Antibody Recognition of an Ecp2 Effector Domain from Teratosphaeria

Target, an Ecp2 effector protein domain-containing protein: MGIKTIITAITSMTLSGIASGSPVLAERANTTGFWNTNPNQGEQSCYASDYFKKVDYAVYVGYPWQDFGNSGCGKLQDCIEDAAEADGDWKLSEWGCSSYNGYVEGKVVYITFRASLRGHADGINACLTTAFPSVNGFNCPQY

Starting antibody Fv: VH: QVQLQQSDAELVKPGASVKISCKASGYKLRKGYAHWAKQKPEQGLEWIGYIFPYVGLTKYNEKFKGKATLTADKSSSTAYMQLNSLTSEDSAVYFCKRPEIPHWGQGTTLTVSS VL: DIQMTQSPASLSVSVGETVTITCRASENIYDSVAWYQQKQGKSPQLLVYAADNLADGVPSRFSGSGSGTQYSLKINSLQSEDFGSYYCQHSYSSLRTFGGGTRLEIK

Here is the predicted structure of the unmutated complex.
């Protein structure tokens, strides 16, 4: 646990599609979570930022891509859509679920989505825990 | 239009258990959260907990742990709350709510009387 | 735990008046607040979600506002059907605390 982890999370945030343009400073005032773009197997990080009454999530999971794949991604998307819709606008946008950096033998699963501010982080975290039972401590922030 | 229908009022003796149901019906139902709240006569609302049936997640207000048990039947879109070891302090109206539905259930009145 | 302090506890007003009800959270809840109306003997009904979004079918004389720790429900030009009890509730944490309620009575 160190400064490298914090720096890595900040760097990945600015390089992802989440920090899109002008709202970065306002989003940082409401930004919570912990970022590590290269978690060890069985570990994870989840970052959330505010974006025009919606929340951008970026999740990095230390889990082999070949054990998750597109089937895992589809099941995860279906679960999170129910969790994020709880207060009205139930459609996800900006959904991404892939091997981090596209490696076939990748050791990190990378998940992104934009949810309404009314989404329930408890449900999102439970969806992640169910999808990755060997991974501890999902704690995506609530907004 | 989506509606929440709760089971009928219950009159029970102290020490008994009761299971209250909340059935969702309507168009485009999802497996989202079902919340429960308690309201004693002439008093405010008190949140009990929720169930997220998609993955079986439950969360409880600490005050109701051991008192309430939340379950769901995904095939019938019905959420359940069981209340155990009833006392007169459990006499109240109990409401269910799904966040995507603007109307709560009609309420189930529980009277615990010796 | 996040506490919600709602005021006033009761209010006696005439039809046509404008009313503001407030809720203060013990910490920032990031607009994760809903407002409910409950008429005597009925279940609560959603008025406002996410601080300032009107639920479908709610008259435009209702509005929500606020940020951080301070939130308000405003009712312009009260109608006779608006009398009853009002509650705020946060959804920011696992504990979904309600405010103590506001009874709105006809003067």
């Amino acid at each position: 646990m160190g400064i490298k982890t914090i720096i890595t999370a900040i760097t990945s945030m600015t390089l992802s599609g989440i920090a899109s343009g002008s709202p970065v400073l306002a989003e940082r005032a409401n930004t919570t979570g912990f970022w590590n773009t290269n978690p060890n197997q069985g570990e994870q990080s989840c970052y959330a930022s505010d974006y025009f009454k919606k929340v951008d999530y970026a999740v990095y999971v230390g889990y082999p891509w070949q054990d998750f794949g597109n089937s895992g991604c589809g099941k995860l998307q279906d679960c999170i859509e129910d969790a994020a819709e709880a207060d009205g606008d139930w459609k996800l946008s900006e959904w991404g679920c892939s091997s981090y950096n596209g490696y076939v033998e990748g050791k990190v699963v990378y998940i992104t989505f934009r949810a309404s501010l009314r989404g329930h982080a408890d449900g999102i975290n439970a969806c992640l825990t169910t999808a990755f039972p060997s991974v501890n401590g999902f704690n995506c922030p609530q907004y | 239009q989506v509606q929440l229908q709760q089971s009928d009022a219950e009159l029970v003796k102290p020490g008994a258990s009761v299971k209250i149901s909340c059935k969702a019906s309507g168009y485009k139902l999802r497996k989202g959260y079902a919340h429960w709240a308690k309201q004693k006569p002439e008093q405010g609302l008190e949140w009990i907990g929720y169930i997220f049936p998609y993955v079986g997640l439950t969360k409880y207000n600490e005050k109701f742990k051991g008192k309430a048990t939340l379950t769901a039947d995904k095939s019938s879109s019905t959420a359940y709350m069981q209340l155990n070891s009833l006392t007169s302090e459990d006499s109240a109206v109990y409401f269910c709510k799904r966040p995507e539905i603007p109307h709560w259930g009609q309420g189930t009145t529980l009277t615990v009387s010796s | 735990d996040i506490q919600m302090t709602q005021s006033p506890a009761s209010l006696s007003v005439s039809v046509g008046e404008t009313v503001t009800i407030t809720c203060r959270a013990s910490e920032n809840i990031y607009d994760s607040v809903a407002w409910y109306q409950q008429k005597q003997g009925k279940s609560p009904q959603l008025l406002v979600y996410a601080a300032d979004n009107l639920a479908d079918g709610v008259p435009s004389r209702f509005s929500g506002s606020g940020s951080g720790t301070q939130y308000s429900l405003k009712i312009n030009s009260l109608q006779s059907e608006d009398f009853g009890s009002y509650y705020c509730q946060h959804s920011y944490s696992s504990l979904r605390t309600f405010g103590g309620g506001t009874r709105l009575e006809i003067k």

The site combines a helical surface (D78–A83 and D122–T130) with loops that include E85–W90, L117–G119 and Q142–Y143. Acidic side chains lie among small, nonpolar ones. Antibody residues are marked VH or VL and numbered sequentially along each chain; unmarked residues belong to the target. All structures and outcomes here come from computational models of the interface, not from measurement. Each trial is made on, and compared with, the best design so far, called the template.

1. VH V55T + VH L57F changes CDR-H2 residues that lie against A126 and T130, and D122 and A126, respectively. The variant scores far below the starting design, which remains the template. No reliable binding arrangement emerges, so contacts cannot explain the loss.

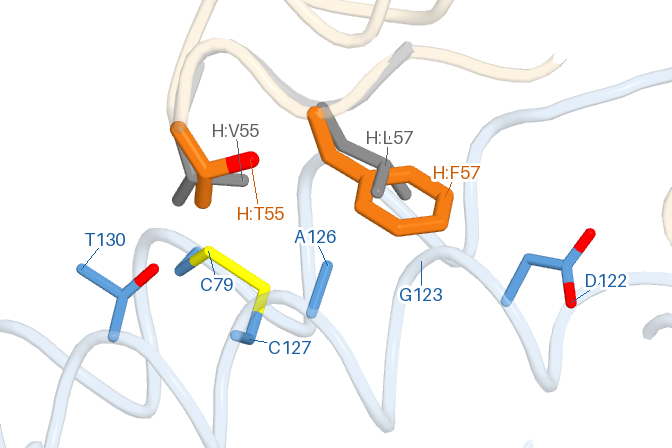
VH V55T + VH L57F near D122, A126 and T130, with old side chains gray, new ones orange and target residues blue. Dashes in these pictures mark polar contacts in a single prediction; the text goes by what most predictions agree on, which may be fewer bonds.

2. VH F52L + VH E100P replaces a ring spanning C79, D82, A83, G123 and C127, and a CDR-H3 carboxylate close to E85. Predicted binding tightens, and this becomes the template. The leucine keeps D82 and A83, while the proline meets W90 and forms a backbone hydrogen bond with G88. Relief of charge repulsion plausibly contributes, though neither mutation is tested alone.

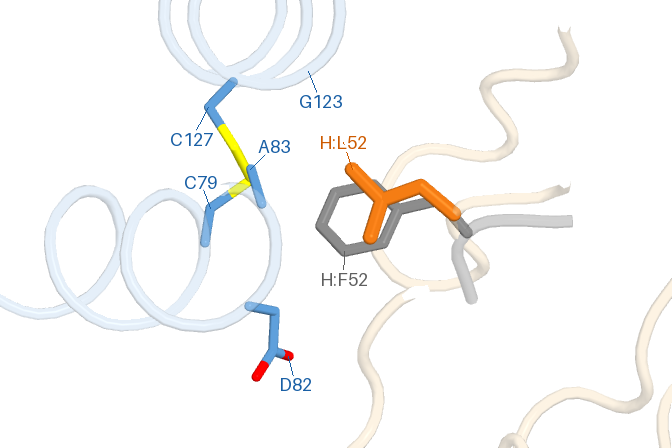
VH F52L beside C79, D82, A83, G123 and C127.

3. VH Y54T + VL D31Y alters a tyrosine now touching only C79 and a CDR-L1 aspartate paired with K53. The pair scores above the template and is carried forward. The threonine keeps C79 and hydrogen-bonds to D82, and the new tyrosine rests against K53. A short hydroxyl side chain may suit this acidic helix, and the lost salt bridge appears dispensable.

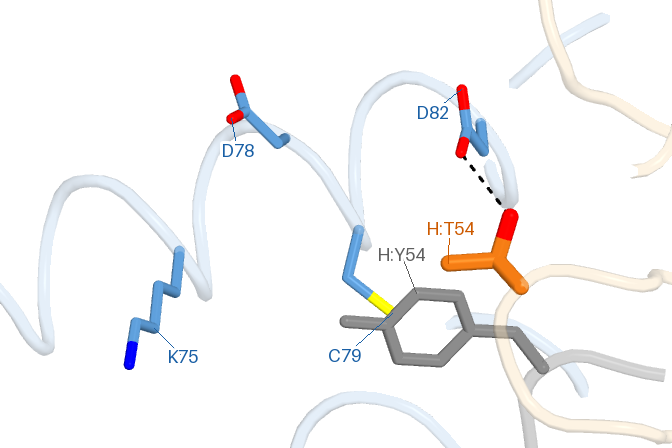
VH Y54T beside D78, C79 and D82.

4. VH Y33F + VL S93R removes a CDR-H1 hydroxyl from a residue hydrogen-bonded to the A83 backbone, and replaces a serine grazing G119 and Q142. The design is predicted to bind more weakly and is dropped. The antibody shifts: the phenylalanine moves to E85 and A86, the arginine engages G119 and Q142, and VH K97 loses its salt bridge with D87. The hydroxyl may help hold the original alignment.

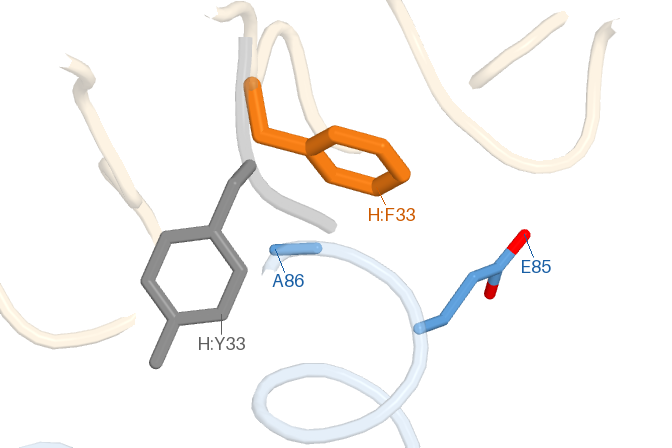
VH Y33F near E85 and A86, with the old antibody overlaid on the new pose.

5. VH P53I + VH L57F + VL S32V changes a proline with no steady contact, a leucine on D122 and a serine just reaching L117 and R118. This combination scores above the template and replaces it. The phenylalanine covers D122 and A126, the valine settles against L117 and R118, and the isoleucine stays clear of the target. Added nonpolar contact is a likely benefit. VH L57F is evidently tolerable here, which casts suspicion on VH V55T in trial 1.

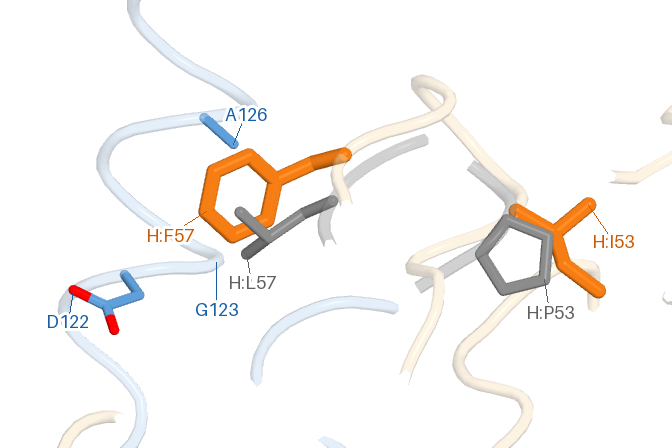
VH L57F + VH P53I near D122, G123 and A126.

6. VH Y50G + VL Y30E exchanges one tyrosine at the edge of D122 and another lying against R118. The result scores below the template, which stands. The glycine makes no steady contact, and the glutamate touches R118 without forming a salt bridge. VH Y33 also loses its bond to A83, perhaps because removing a nearby ring loosens its support.

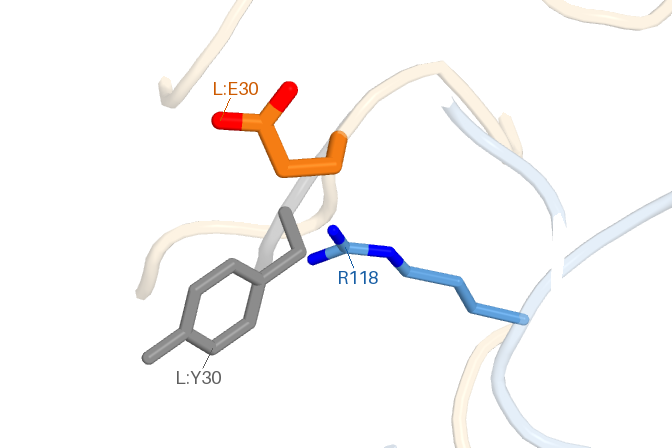
VL Y30E beside R118.

7. VH T54R + VH F57K + VH I101Y replaces the threonine bonded to D82, the ring over D122 and A126, and an isoleucine brushing G88. Modelled binding weakens, and the template is kept. The arginine forms a salt bridge with D82, but the lysine touches only A126, the tyrosine finds no partner, and VH R30 loses E81. Adding positive charge does not appear sufficient, even on an acidic surface.

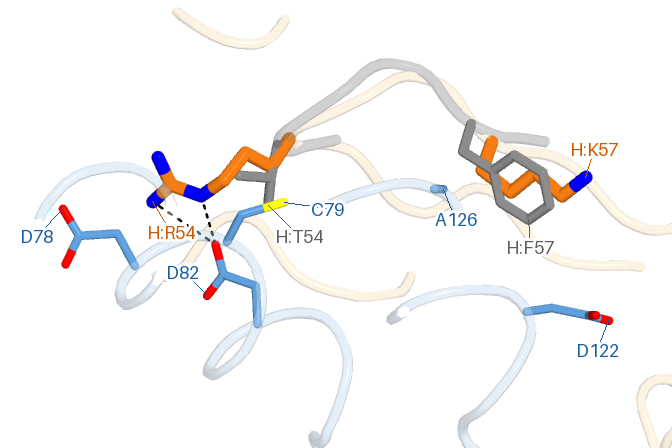
VH T54R + VH F57K near D78, D82, D122 and A126.

8. VH L52F + VH P99V + VL S91R alters a leucine on D82, A83 and G123, a proline on E85 and A86, and a serine skimming R118 and G119. The variant falls below the template and is set aside. The phenylalanine regains C79 and C127, the valine keeps the proline's partners, and the arginine pairs with D87. However, VH R30 loses its salt bridges to E81 and D82, so the new contacts may come at the expense of better ones.

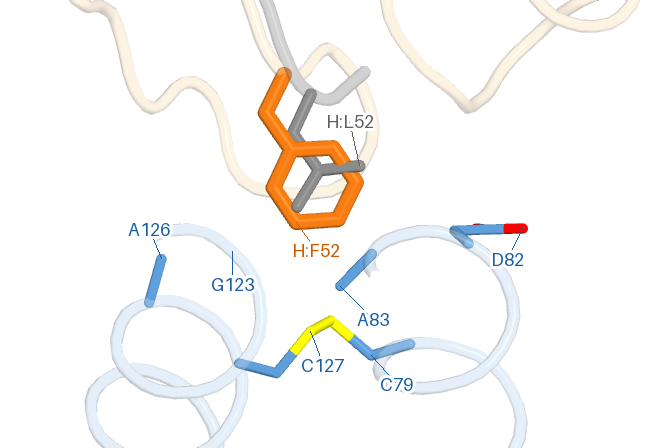
VH L52F beside C79, D82, A83, G123 and C127.

9. VL Y49W + VL R96M changes a framework tyrosine lying along D87–D89 and an arginine bonded to the G119 backbone. It scores level with the template, which is retained. The tryptophan covers G88–W90, while VH P100 loses W90 and the methionine makes no steady contact. Gains and losses may cancel.

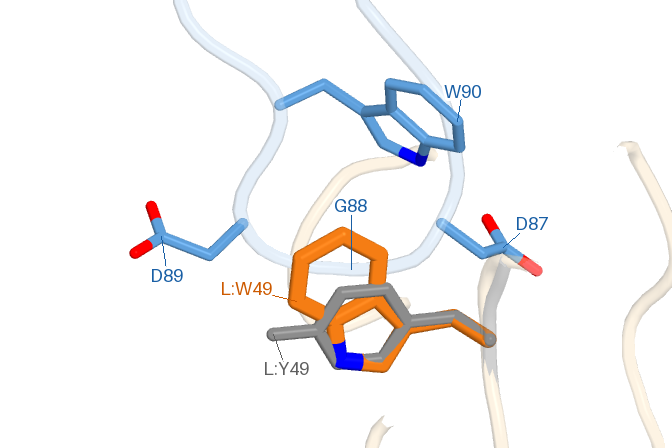
VL Y49W along D87–W90, with the old antibody overlaid on the new pose.

10. VH Y50W + VL Y92M replaces the tyrosine bordering D122 and a CDR-L3 tyrosine that contacts R118 and Y143 and bonds through its backbone to Q142. Predicted affinity is essentially unchanged, as is the template. The tryptophan rests on D122, and the methionine keeps only R118. Either the Q142 and Y143 contacts matter little or the larger ring compensates.

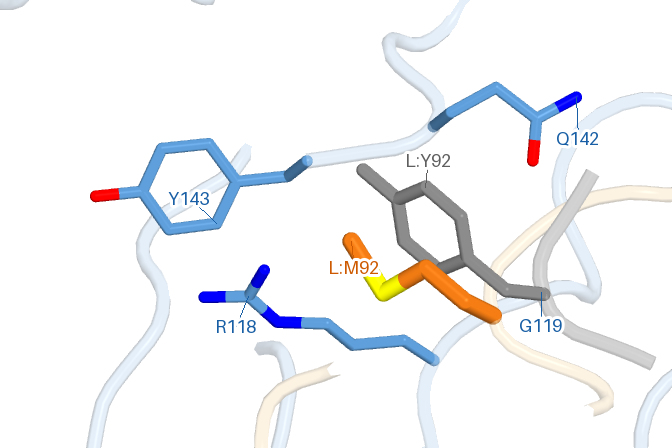
VL Y92M near R118, Q142 and Y143.

11. VH F57L + VL S93I changes the ring on D122 and A126 and the serine near G119 and Q142. The design scores about the same and is not adopted. The leucine keeps D122 but not A126, and the isoleucine scarcely reaches Q142. This hints that trial 5 owes its gain to more than the phenylalanine.

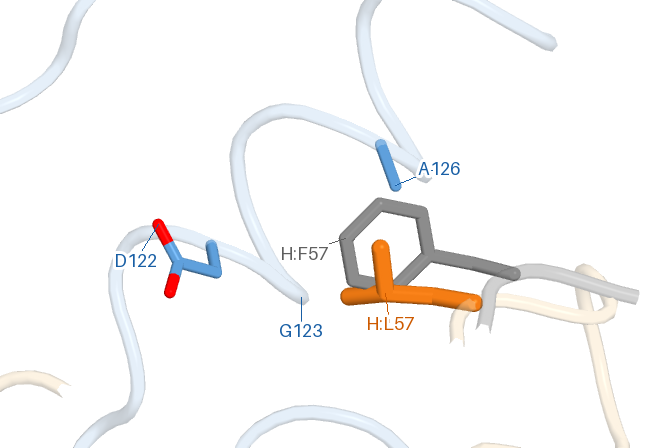
VH F57L near D122, G123 and A126.

12. VH V55A + VH P100V + VL Y92Q alters the valine on T130, the proline at G88 and W90, and the tyrosine on R118 and Y143. Binding is predicted to be far weaker, so the template stays. The alanine only grazes C79 and T130, and the glutamine keeps R118 and adds a backbone bond to G119. The new valine makes no steady contact, and neighboring CDR-H3 residues lose contacts with A86 and D87, suggesting that the proline shapes this loop.

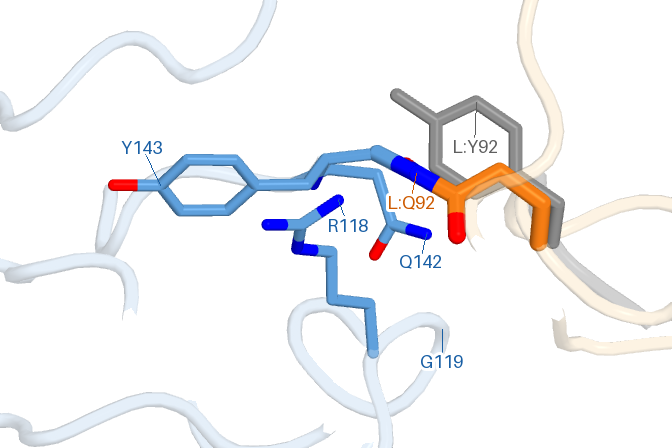
VL Y92Q near R118, G119, Q142 and Y143.

13. VH G32K + VH P99Y + VL Y49S replaces a glycine close to D82 and E85, the proline on E85 and A86, and the tyrosine along D87–D89. The variant scores far below the template and is discarded. Although the lysine forms salt bridges with D82 and E85, the new tyrosine and serine make only glancing contact, and VH P100 loses G88 and W90. Charge pairing apparently cannot offset a poor fit against this loop.

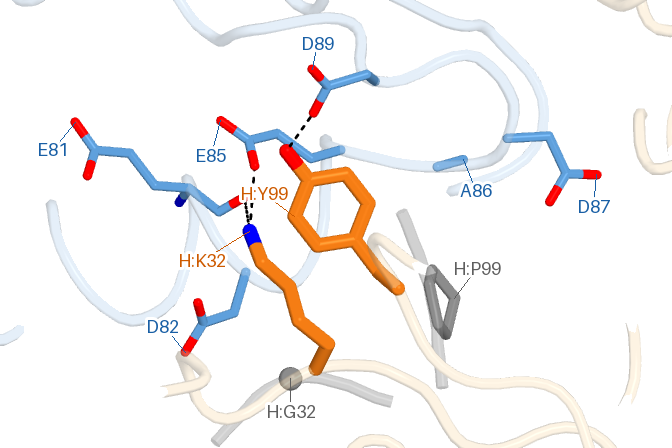
VH P99Y + VH G32K near E81, D82, E85 and A86.

14. VH G32S + VL Y92N changes the same glycine beside D82 and E85 and the tyrosine on R118 and Y143. Predicted binding is much weaker, leaving the template in place. The serine touches D82, the asparagine hardly reaches R118 and H120, and the antibody shifts, taking VH Y33 off A83. A side chain at VH 32 may crowd the helix, though the asparagine could also be responsible.

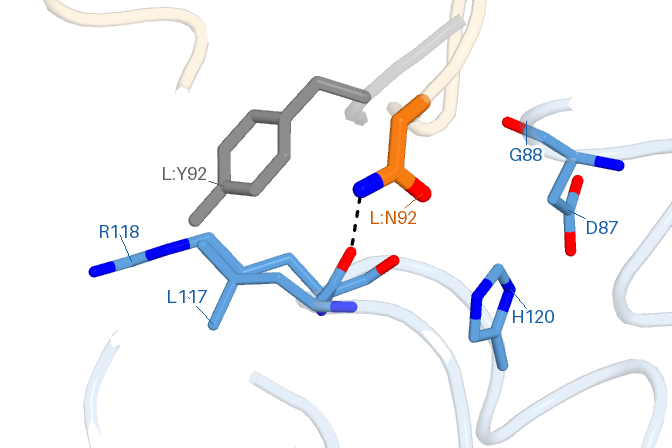
VL Y92N near R118 and H120, with the old antibody overlaid on the new pose.

15. VH V55Y + VL S91Q + VL S93Y enlarges the valine on T130 and serines lightly touching R118 and G119, and G119 and Q142. The design scores far below the template and is not kept. The tyrosines meet C79 and Q142, respectively, and the glutamine brushes D87, but the pose moves and VH T54 loses its bond to D82. Every replacement of VH V55 accompanies a large loss, suggesting a need for valine's size and nonpolar character, though none is isolated.

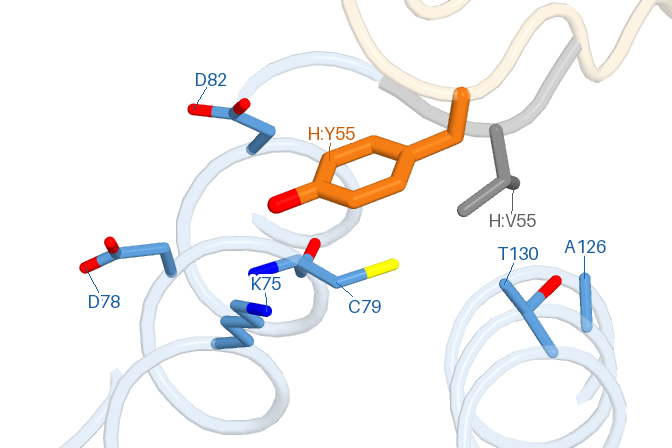
VH V55Y near C79, A126 and T130.

16. VH K97A + VL V32Y replaces the lysine paired with D87 and the valine on L117 and R118. The pair is predicted to bind more weakly, and the template holds. The alanine loses D87; the tyrosine keeps the valine's partners, adds G119 and hydrogen-bonds to Q142. The antibody shifts and CDR-H3 releases A86 and G88, plausibly through loss of the charge anchor or the ring's bulk.

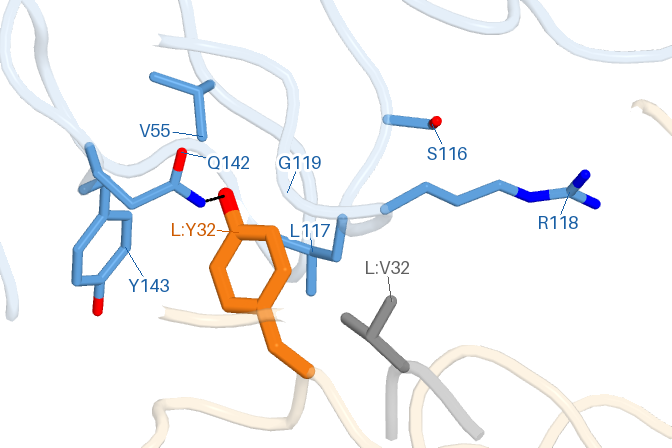
VL V32Y near L117, R118, G119 and Q142.

17. VH Y33S + VL Y31R exchanges the tyrosine bonded to A83 and the tyrosine against K53. It scores far below the template and is dropped. The serine makes no steady contact, while the arginine brings positive charge close to K53, which loses its salt bridge with VL D52. A lost anchor and added repulsion probably both contribute.

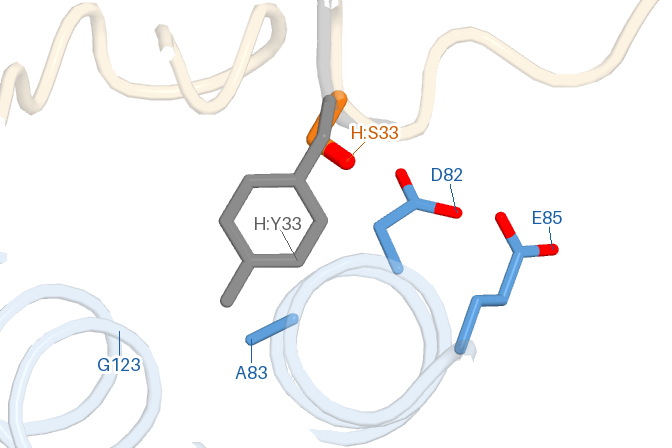
VH Y33S near D82, A83, E85 and G123.

The best design is that of trial 5, carrying VH F52L + VH P53I + VH Y54T + VH L57F + VH E100P + VL D31Y + VL S32V. It scores far above the start, with a confidently modelled interface.

Final design: VH: QVQLQQSDAELVKPGASVKISCKASGYKLRKGYAHWAKQKPEQGLEWIGYILITVGFTKYNEKFKGKATLTADKSSSTAYMQLNSLTSEDSAVYFCKRPPIPHWGQGTTLTVSS VL: DIQMTQSPASLSVSVGETVTITCRASENIYYVVAWYQQKQGKSPQLLVYAADNLADGVPSRFSGSGSGTQYSLKINSLQSEDFGSYYCQHSYSSLRTFGGGTRLEIK

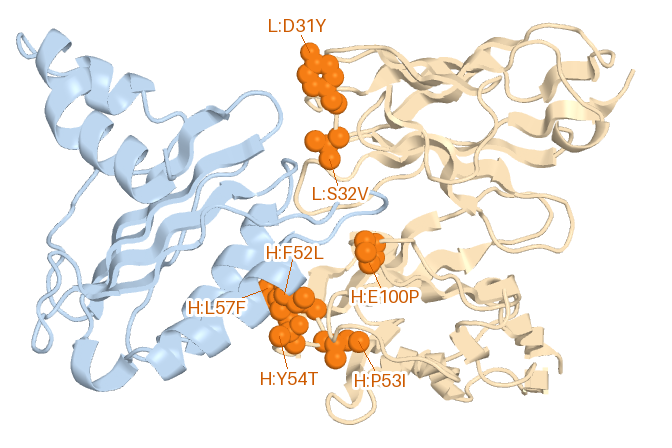
The final complex, with the target pale blue, the antibody pale orange and side chains that differ from the start as orange spheres.

With the caution that mutations are always tested in groups, the predictions favor compact side chains against the helices: leucine at VH 52, threonine at VH 54 bonding to D82, and valine at VH 55. Tyrosine at VH 33 reaches the A83 backbone, and either phenylalanine or leucine serves at VH 57. Positive charges pair with the acids: VH R30 with E81, D82 and E85, VH K59 with D122, and VH K97 with D87.

Along E85–W90, the models favor prolines at VH 99 and VH 100 and an aromatic residue at VL 49. Around L117 and R118, they favor tyrosine at VL 30, valine at VL 32 and a large, mostly nonpolar residue at VL 92, while tyrosine at VL 31 suits K53. They disfavor like charges near E85 or K53, a side chain at VH 32, and new salt bridges or bulk gained at the cost of the fit against the helices and the E85–W90 loop.